A binder for this carrier domain-containing protein from Pseudomonadota faces a mixed surface. Aromatic and aliphatic side chains lie among charged groups and exposed backbone, so the binder has to cover greasy patches without stranding polar atoms away from water. All structures and outcomes here come from computation and have not been checked by experiment.

Target sequence: MQYIAERILLFSEKKCSIRKEVRIRIGVPYPVQQDKVEFSVDRYTSGCRVEIEGIDECGFDLYGMDSLQAVNLASNIEPLIERLSGDYDFFWLSGEPYFDEEDEVD

The starting design is an 85-residue helical minibinder: SFKPEVLFQLNFILKIYEAGKEKKYRQTAEYQIDYLINQYSKRKGKSDKKIKKALKELLKSLKKKDDPEDIIKQLKEIIEMVEQQ

Modelled complex:
Amino acid sequence: MQYIAERILLFSEKKCSIRKEVRIRIGVPYPVQQDKVEFSVDRYTSGCRVEIEGIDECGFDLYGMDSLQAVNLASNIEPLIERLSGDYDFFWLSGEPYFDEEDEVD
Amino acid sequence: SFKPEVLFQLNFILKIYEAGKEKKYRQTAEYQIDYLINQYSKRKGKSDKKIKKALKELLKSLKKKDDPEDIIKQLKEIIEMVEQQ
């Protein structure tokens, strides 16, 4: 897949110290083909794919009224990372936790 | 106004639910509603805050896999709120 952007993070399985790379890639936006979808396609209706490399997760497409909206939708990767954080811990390449830690109880 | 962008997203999801195809597009719908919530978080109007609240309730219902007819009802109500702005 050709892509226009990627985010590179580290991840580990819960209760595991081994950290591996994950790449979240934003594809080149594309015109939606009416015969491939179950919604009405207008002149500029566009899709944009999000793919995940490093974790065994299927990619998915976001759809917008035009290519700009499709890219904006796909670029909003926080809900994806939040959903995956149920099974994995995520870190910046620096090693800092991707999400802020909860305050400690005194 | 970003009404056309919001109405496209809401009508996209509405059409999918009316066609009985919500299972195929459920993850897409959740991400696209989350995007709209983020957009409304940047706005300060009273009607904007009401729409943001309704979108948050819709997202919760999508994640819980509430009855499609309840989802359709919520979508139609939100579309009407957006059209009235």
């Amino acid at each position: 897949m050709q892509y226009i952007a990627e985010r590179i993070l580290l991840f580990s399985e819960k209760k595991c110290s081994i950290r591996k790379e994950v790449r979240i890639r934003i594809g080149v936006p594309y015109p939606v083909q009416q015969d491939k979808v179950e919604f009405s396609v207008d002149r500029y209706t566009s899709g944009c794919r999000v793919e995940i490399e490093g974790i065994d997760e299927c990619g998915f497409d976001l759809y917008g009224m035009d290519s700009l909206q499709a890219v904006n939708l796909a670029s909003n990767i926080e809900p994806l990372i939040e959903r995956l954080s149920g099974d994995y811990d995520f870190f910046w390449l620096s090693g800092e936790p991707y999400f802020d830690e909860e305050d400690e109880v005194d | 106004s970003f009404k056309p962008e919001v109405l496209f997203q809401l009508n996209f999801i509405l059409k999918i639910y009316e066609a009985g195809k919500e299972k195929k597009y459920r993850q897409t719908a959740e991400y696209q509603i989350d995007y709209l919530i983020n957009q409304y978080s940047k706005r300060k109007g009273k009607s904007d805050k009401k729409i943001k609240k309704a979108l948050k309730e819709l997202l919760k219902s999508l994640k819980k896999k509430d009855d499609p007819e309840d989802i359709i009802k919520q979508l139609k109500e939100i579309i009407e709120m957006v059209e009235q702005q």

Each mutant is compared with the baseline, the best design so far, and its swaps carry forward only if it becomes the new baseline.

## Mutant 1: F8L

F8L, in helix 1, is predicted to impair binding severely. The binder's Phe8 rests against target Thr45, Gly64 and Met65. Leucine no longer reaches Thr45, and neighbouring hydrogen bonds to target Gln69 disappear, suggesting that the broad ring helps seat the helix.

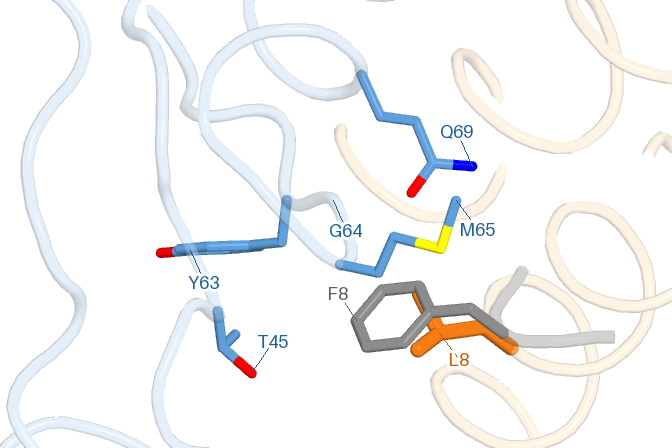
F8L is shown with the old side chain gray, the new one orange, and target residues including Thr45, Gly64 and Met65 blue. Only one of the repeated predictions is pictured each time, with dashes for its possible hydrogen bonds; the text goes by what most predictions agree on, which may be fewer bonds.

## Mutant 2: Q32M

Q32M, in helix 2, comes out far behind in the prediction. The binder's Gln32 touches target Leu62 and Leu73 and hydrogen-bonds to the backbone of target Tyr63. A long nonpolar chain may suit this partly polar spot poorly, but the mutant cannot be placed reliably enough to tell.

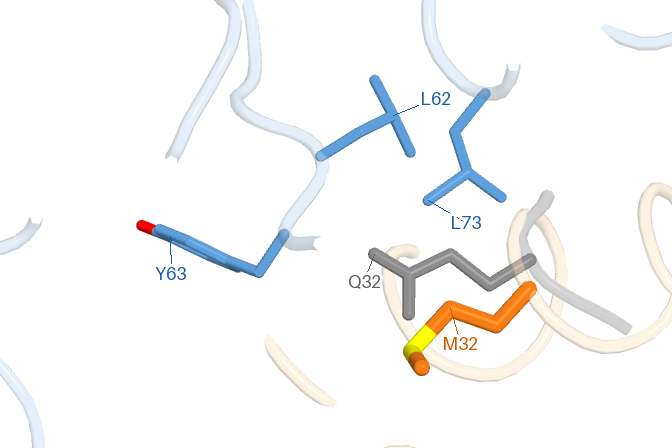
Q32M is laid onto the earlier pose beside target Leu62, Tyr63 and Leu73.

## Mutant 3: K24E

With K24E, in helix 2, the modelled interaction gets stronger, and this becomes the baseline. The binder's Lys24 gives up a salt bridge to target Glu38, and glutamate finds no lasting partner. However, binder Lys21 now pairs with Glu38, while binder Lys15 gains contact with target Phe39 and the Ser40 backbone. The benefit may come from these rearranged neighbours.

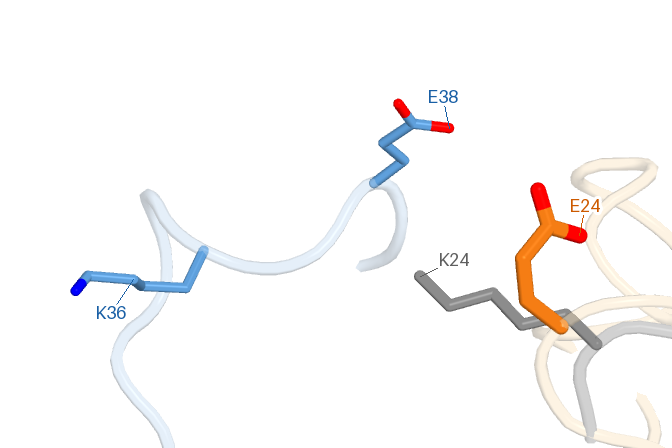
K24E appears with target Lys36 and Glu38.

## Mutant 4: Y31R

Y31R, in helix 2, is predicted to diminish binding. The binder's Tyr31 lies against target Phe60, Pro79 and Leu80 and hydrogen-bonds to Arg83. Arginine picks up target Leu62 and the Asn76 backbone but loses Leu80 and Arg83. A positive charge probably fits badly on a greasy patch bordered by another arginine.

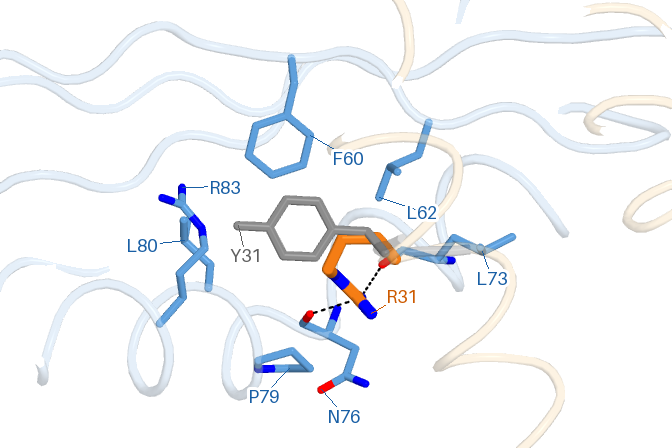
Y31R is shown among target Phe60, Pro79, Leu80 and Arg83.

## Mutant 5: K21R

K21R, in helix 2, is predicted to be tolerated, with no gain, so lysine stays. Both side chains form a salt bridge with target Glu38, and either positive group seems to serve.

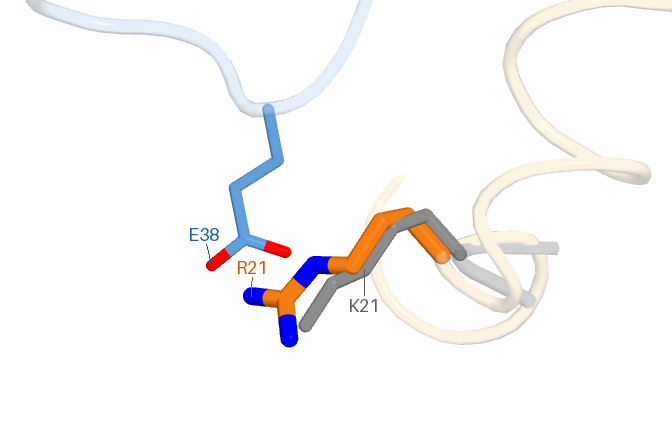
K21R appears beside target Glu38.

## Mutant 6: K15T/D34M

The modelled interaction gets much weaker with K15T/D34M. In helix 1, threonine keeps contact with target Phe39 but loses lysine's hydrogen bond to the Ser40 backbone. In helix 2, methionine touches target Pro79 as aspartate does. Binder Lys21 also loses its salt bridge. The two swaps' effects cannot be separated.

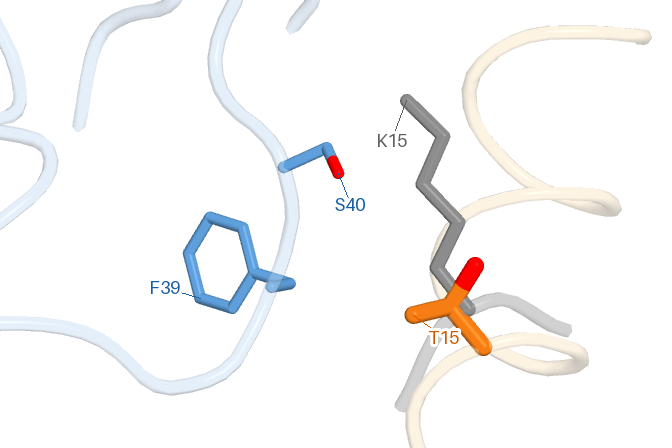
K15T is shown with target Phe39 and Ser40.

## Mutant 7: E5V/F12V

E5V/F12V, both in helix 1, comes out behind in the prediction. Binder position 5 keeps target Met65 but loses its packing and backbone hydrogen bond with Gln69. Position 12 keeps target Phe39 but loses Tyr63. Valine is short and a poor helix former, which could matter at either site.

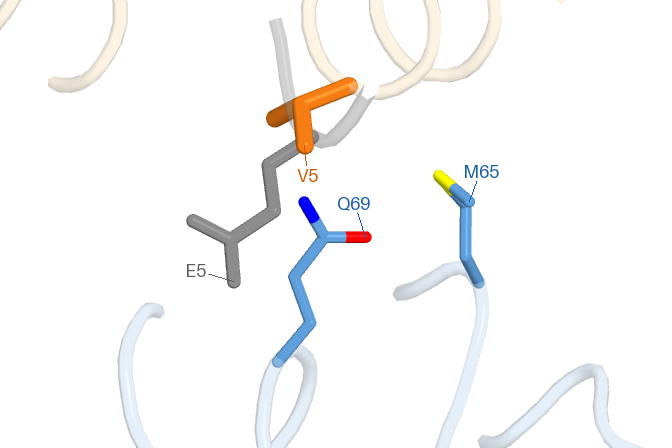
E5V appears with target Met65 and Gln69.

## Mutant 8: K15I

K15I is predicted to be highly damaging. The binder docks differently, with residue 15 leaving target Phe39 and Ser40 for Pro79. Lysine offers both a hydrocarbon stem for packing and an amine for hydrogen bonding, and that pairing may help fix the orientation.

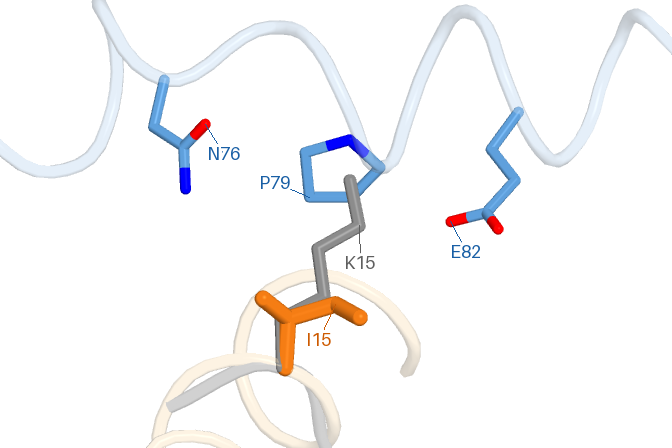
K15I is shown near target Asn76, Pro79 and Glu82, with the old binder laid onto the new pose.

## Mutant 9: F8L/F12K

F8L/F12K falls far behind in the prediction. With both rings gone from helix 1, the binder shifts: its Leu8 meets target Phe60, Pro79 and Leu80, and its Lys12 hydrogen-bonds to the target backbone at Leu73 and Asn76. These new contacts apparently cannot replace the original aromatic packing.

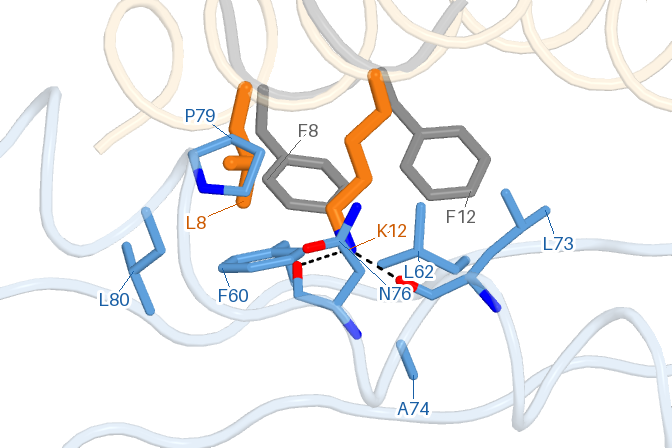
F8L/F12K is shown near target Phe60, Leu73, Asn76 and Pro79, with the old binder overlaid on the new pose.

## Mutant 10: F8L

F8L alone, now on the K24E baseline, is again predicted to impair binding sharply. No dependable pose emerges, so its contacts cannot be read. The repeat supports the idea that hydrophobicity alone does not replace phenylalanine's flat face over target Gly64.

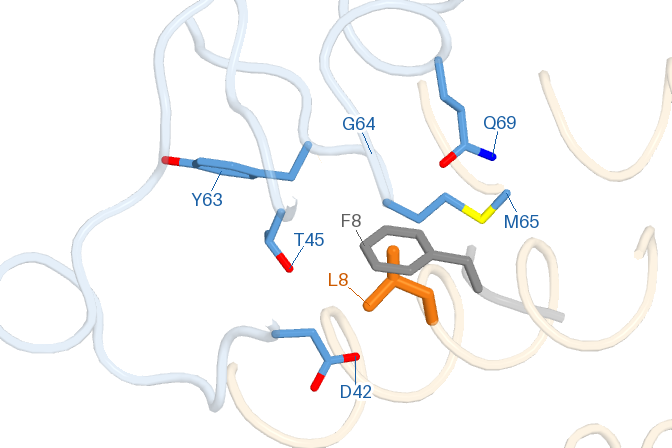
F8L appears with target Thr45, Gly64 and Met65.

## Mutant 11: Q27L/N38Q

Q27L/N38Q, both in helix 2, is predicted to boost binding and becomes the baseline. Leucine keeps glutamine's contact with target Phe60 and offers that ring a greasier partner. The binder's Asn38 only grazes target Asn76, whereas the longer glutamine forms a hydrogen bond. Either swap, or both, could supply the gain.

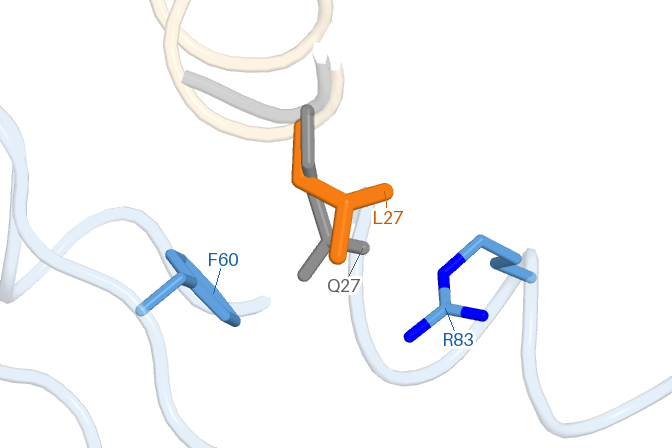
Q27L is shown with target Phe60 and Arg83.

## Mutant 12: Q9Y

With Q9Y, in helix 1, the modelled interaction gets far weaker. Like glutamine, tyrosine hydrogen-bonds to target Gln69 and the Tyr63 backbone and touches Leu73, so local contacts explain little. Distant hydrogen bonds to target Ser40 and Arg83 vanish, hinting that the bulky ring nudges the whole binder.

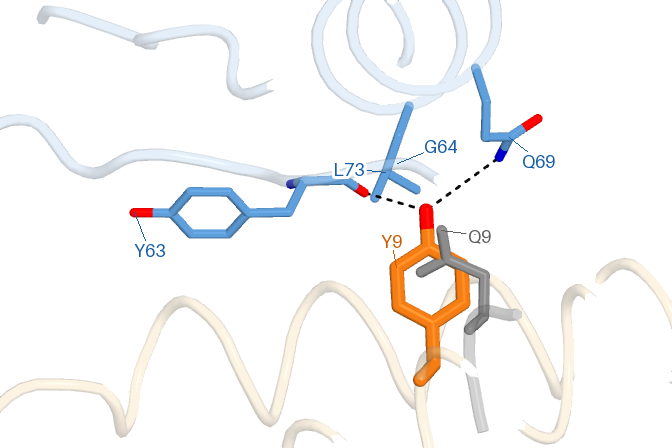
Q9Y appears among target Tyr63, Gln69 and Leu73.

## Mutant 13: Q9H

Q9H is predicted to be damaging. Histidine retains the hydrogen bond to target Gln69 and the contact with Leu73 but misses the Tyr63 backbone. A slim, flexible amide seems to fit here better than either ring.

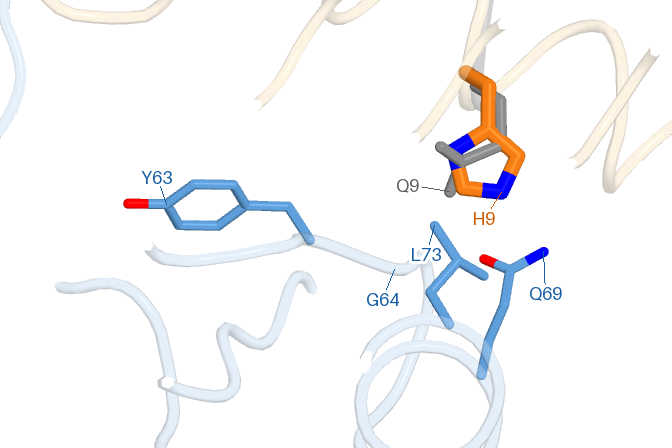
Q9H is shown among target Tyr63, Gln69 and Leu73.

## Mutant 14: Y25W/Q32M

Y25W/Q32M, in helix 2, is predicted to diminish binding greatly. Tryptophan keeps tyrosine's contacts with target Phe39 and Tyr63 and adds Val37. Methionine still touches target Leu73 but loses the Tyr63 backbone hydrogen bond. Q32M fares badly alone, making it the likelier cause and leaving tryptophan's effect unresolved.

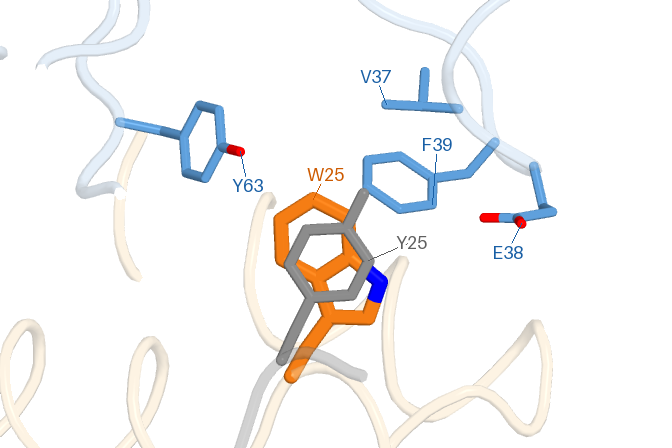
Y25W appears with target Val37, Phe39 and Tyr63.

## Mutant 15: Y25L

In the prediction, Y25L comes out behind. The binder's Tyr25 spans target Phe39 and Tyr63, while leucine reaches only Phe39. Binder Lys15 also loses its hold on target Phe39 and Ser40. Bridging the two target rings probably takes a larger side chain.

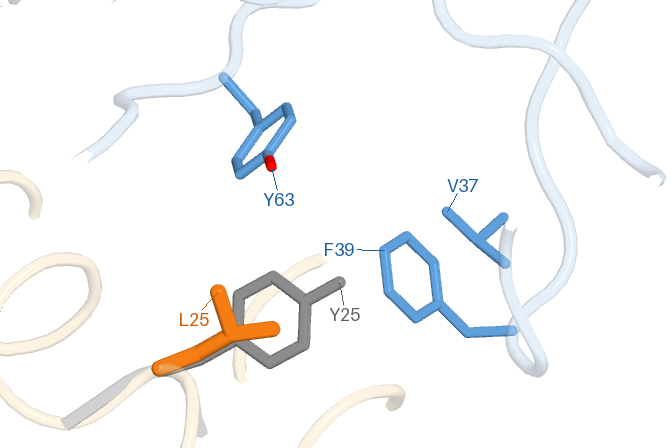
Y25L is shown with target Val37, Phe39 and Tyr63.

## Mutant 16: Q32T

Q32T leaves predicted binding about level and is not kept. Threonine preserves contact with target Leu73 without the Tyr63 backbone hydrogen bond. That bond therefore looks dispensable, and methionine's penalty more likely reflects its shape or lack of polarity.

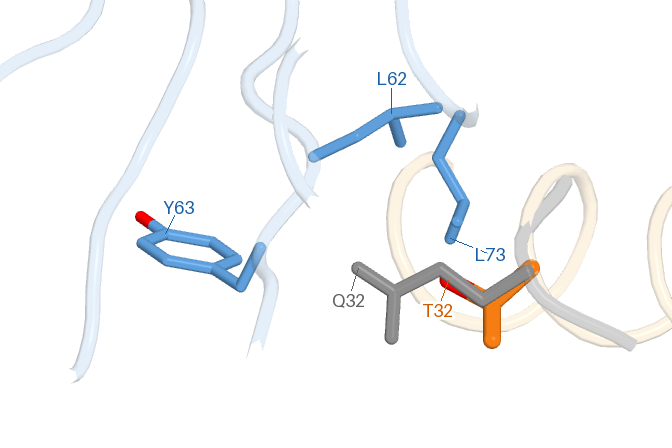
Q32T appears beside target Leu62, Tyr63 and Leu73.

## Mutant 17: E22N/K63I

E22N/K63I is predicted to impair binding. Binder position 22, in helix 2, has no stable target contact before or after. In helix 3, the binder's Lys63 has none either, and isoleucine merely brushes target Arg83. Binder Tyr31 trades its Arg83 hydrogen bond for packing. These small changes do not clearly explain the result.

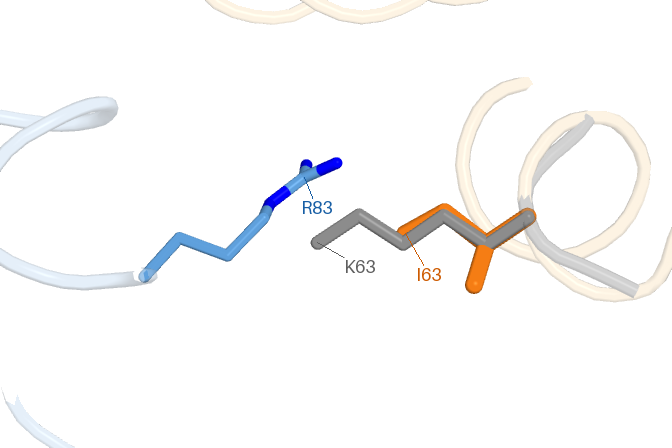
K63I is shown near target Arg83.

## Mutant 18: F12I/K21M

The modelled interaction gets weaker with F12I/K21M. Isoleucine, like valine at position 12, keeps target Phe39 but loses Tyr63. Methionine touches target Glu38 as lysine does, without the complementary charge. Losing the ring is a plausible cause, though neither swap is isolated.

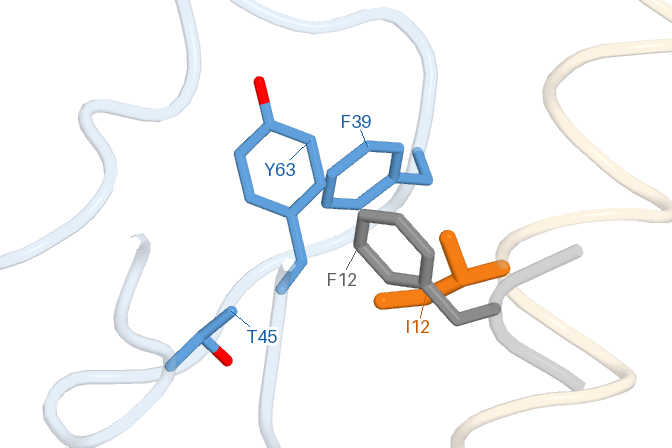
F12I appears with target Phe39, Thr45 and Tyr63.

## Mutant 19: Y31L

Y31L is predicted to be tolerated but brings no advantage, so tyrosine stays. Leucine covers target Phe60, Pro79 and Leu80, adds Leu62, and gives up the Arg83 hydrogen bond. Together with Y31R, this suggests that hydrophobic coverage is the position's main job.

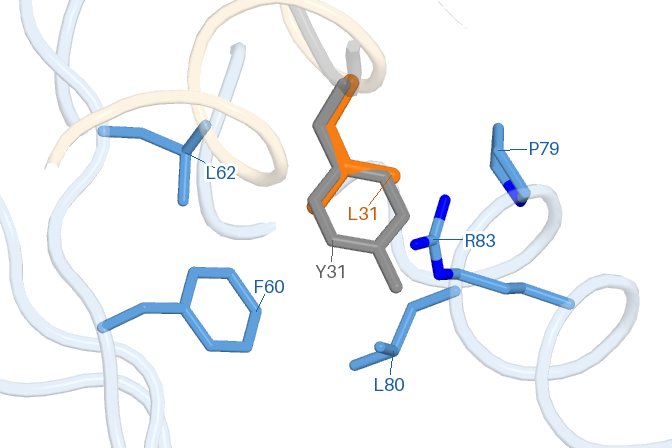
Y31L is shown among target Phe60, Leu62, Pro79, Leu80 and Arg83.

## The final design

The best design carries K24E/Q27L/N38Q and comes out far ahead of the start in the prediction, with a confidently modelled interface.

Final sequence: SFKPEVLFQLNFILKIYEAGKEKEYRLTAEYQIDYLIQQYSKRKGKSDKKIKKALKELLKSLKKKDDPEDIIKQLKEIIEMVEQQ

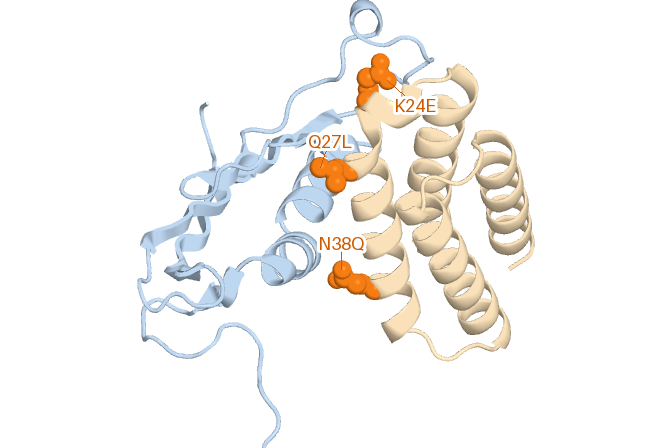
The final complex shows the target in pale blue and the binder in pale orange, with the K24E/Q27L/N38Q side chains as orange spheres.

The predictions favor aromatic rings at binder positions 8, 12 and 25. Phe8 covers target Thr45, Gly64 and Met65, while binder Phe12 and Tyr25 each span target Phe39 and Tyr63, although position 12 is never changed alone. The patch around target Phe60 suits hydrophobic partners, with tyrosine or leucine at 31 and probably leucine at 27.

Among the binder's polar residues, they favor Gln9 for target Gln69 and the Tyr63 backbone, Lys15 for the target's Ser40 backbone, glutamine or threonine at 32, and possibly Gln38 for target Asn76. Near target Glu38, lysine or arginine serves at 21, with glutamate preferred to lysine at 24. The swaps to avoid are smaller aliphatic replacements for the rings at 8, 12 and 25, a ring at 9, a short branched residue at 15, arginine at 31 and methionine at 32.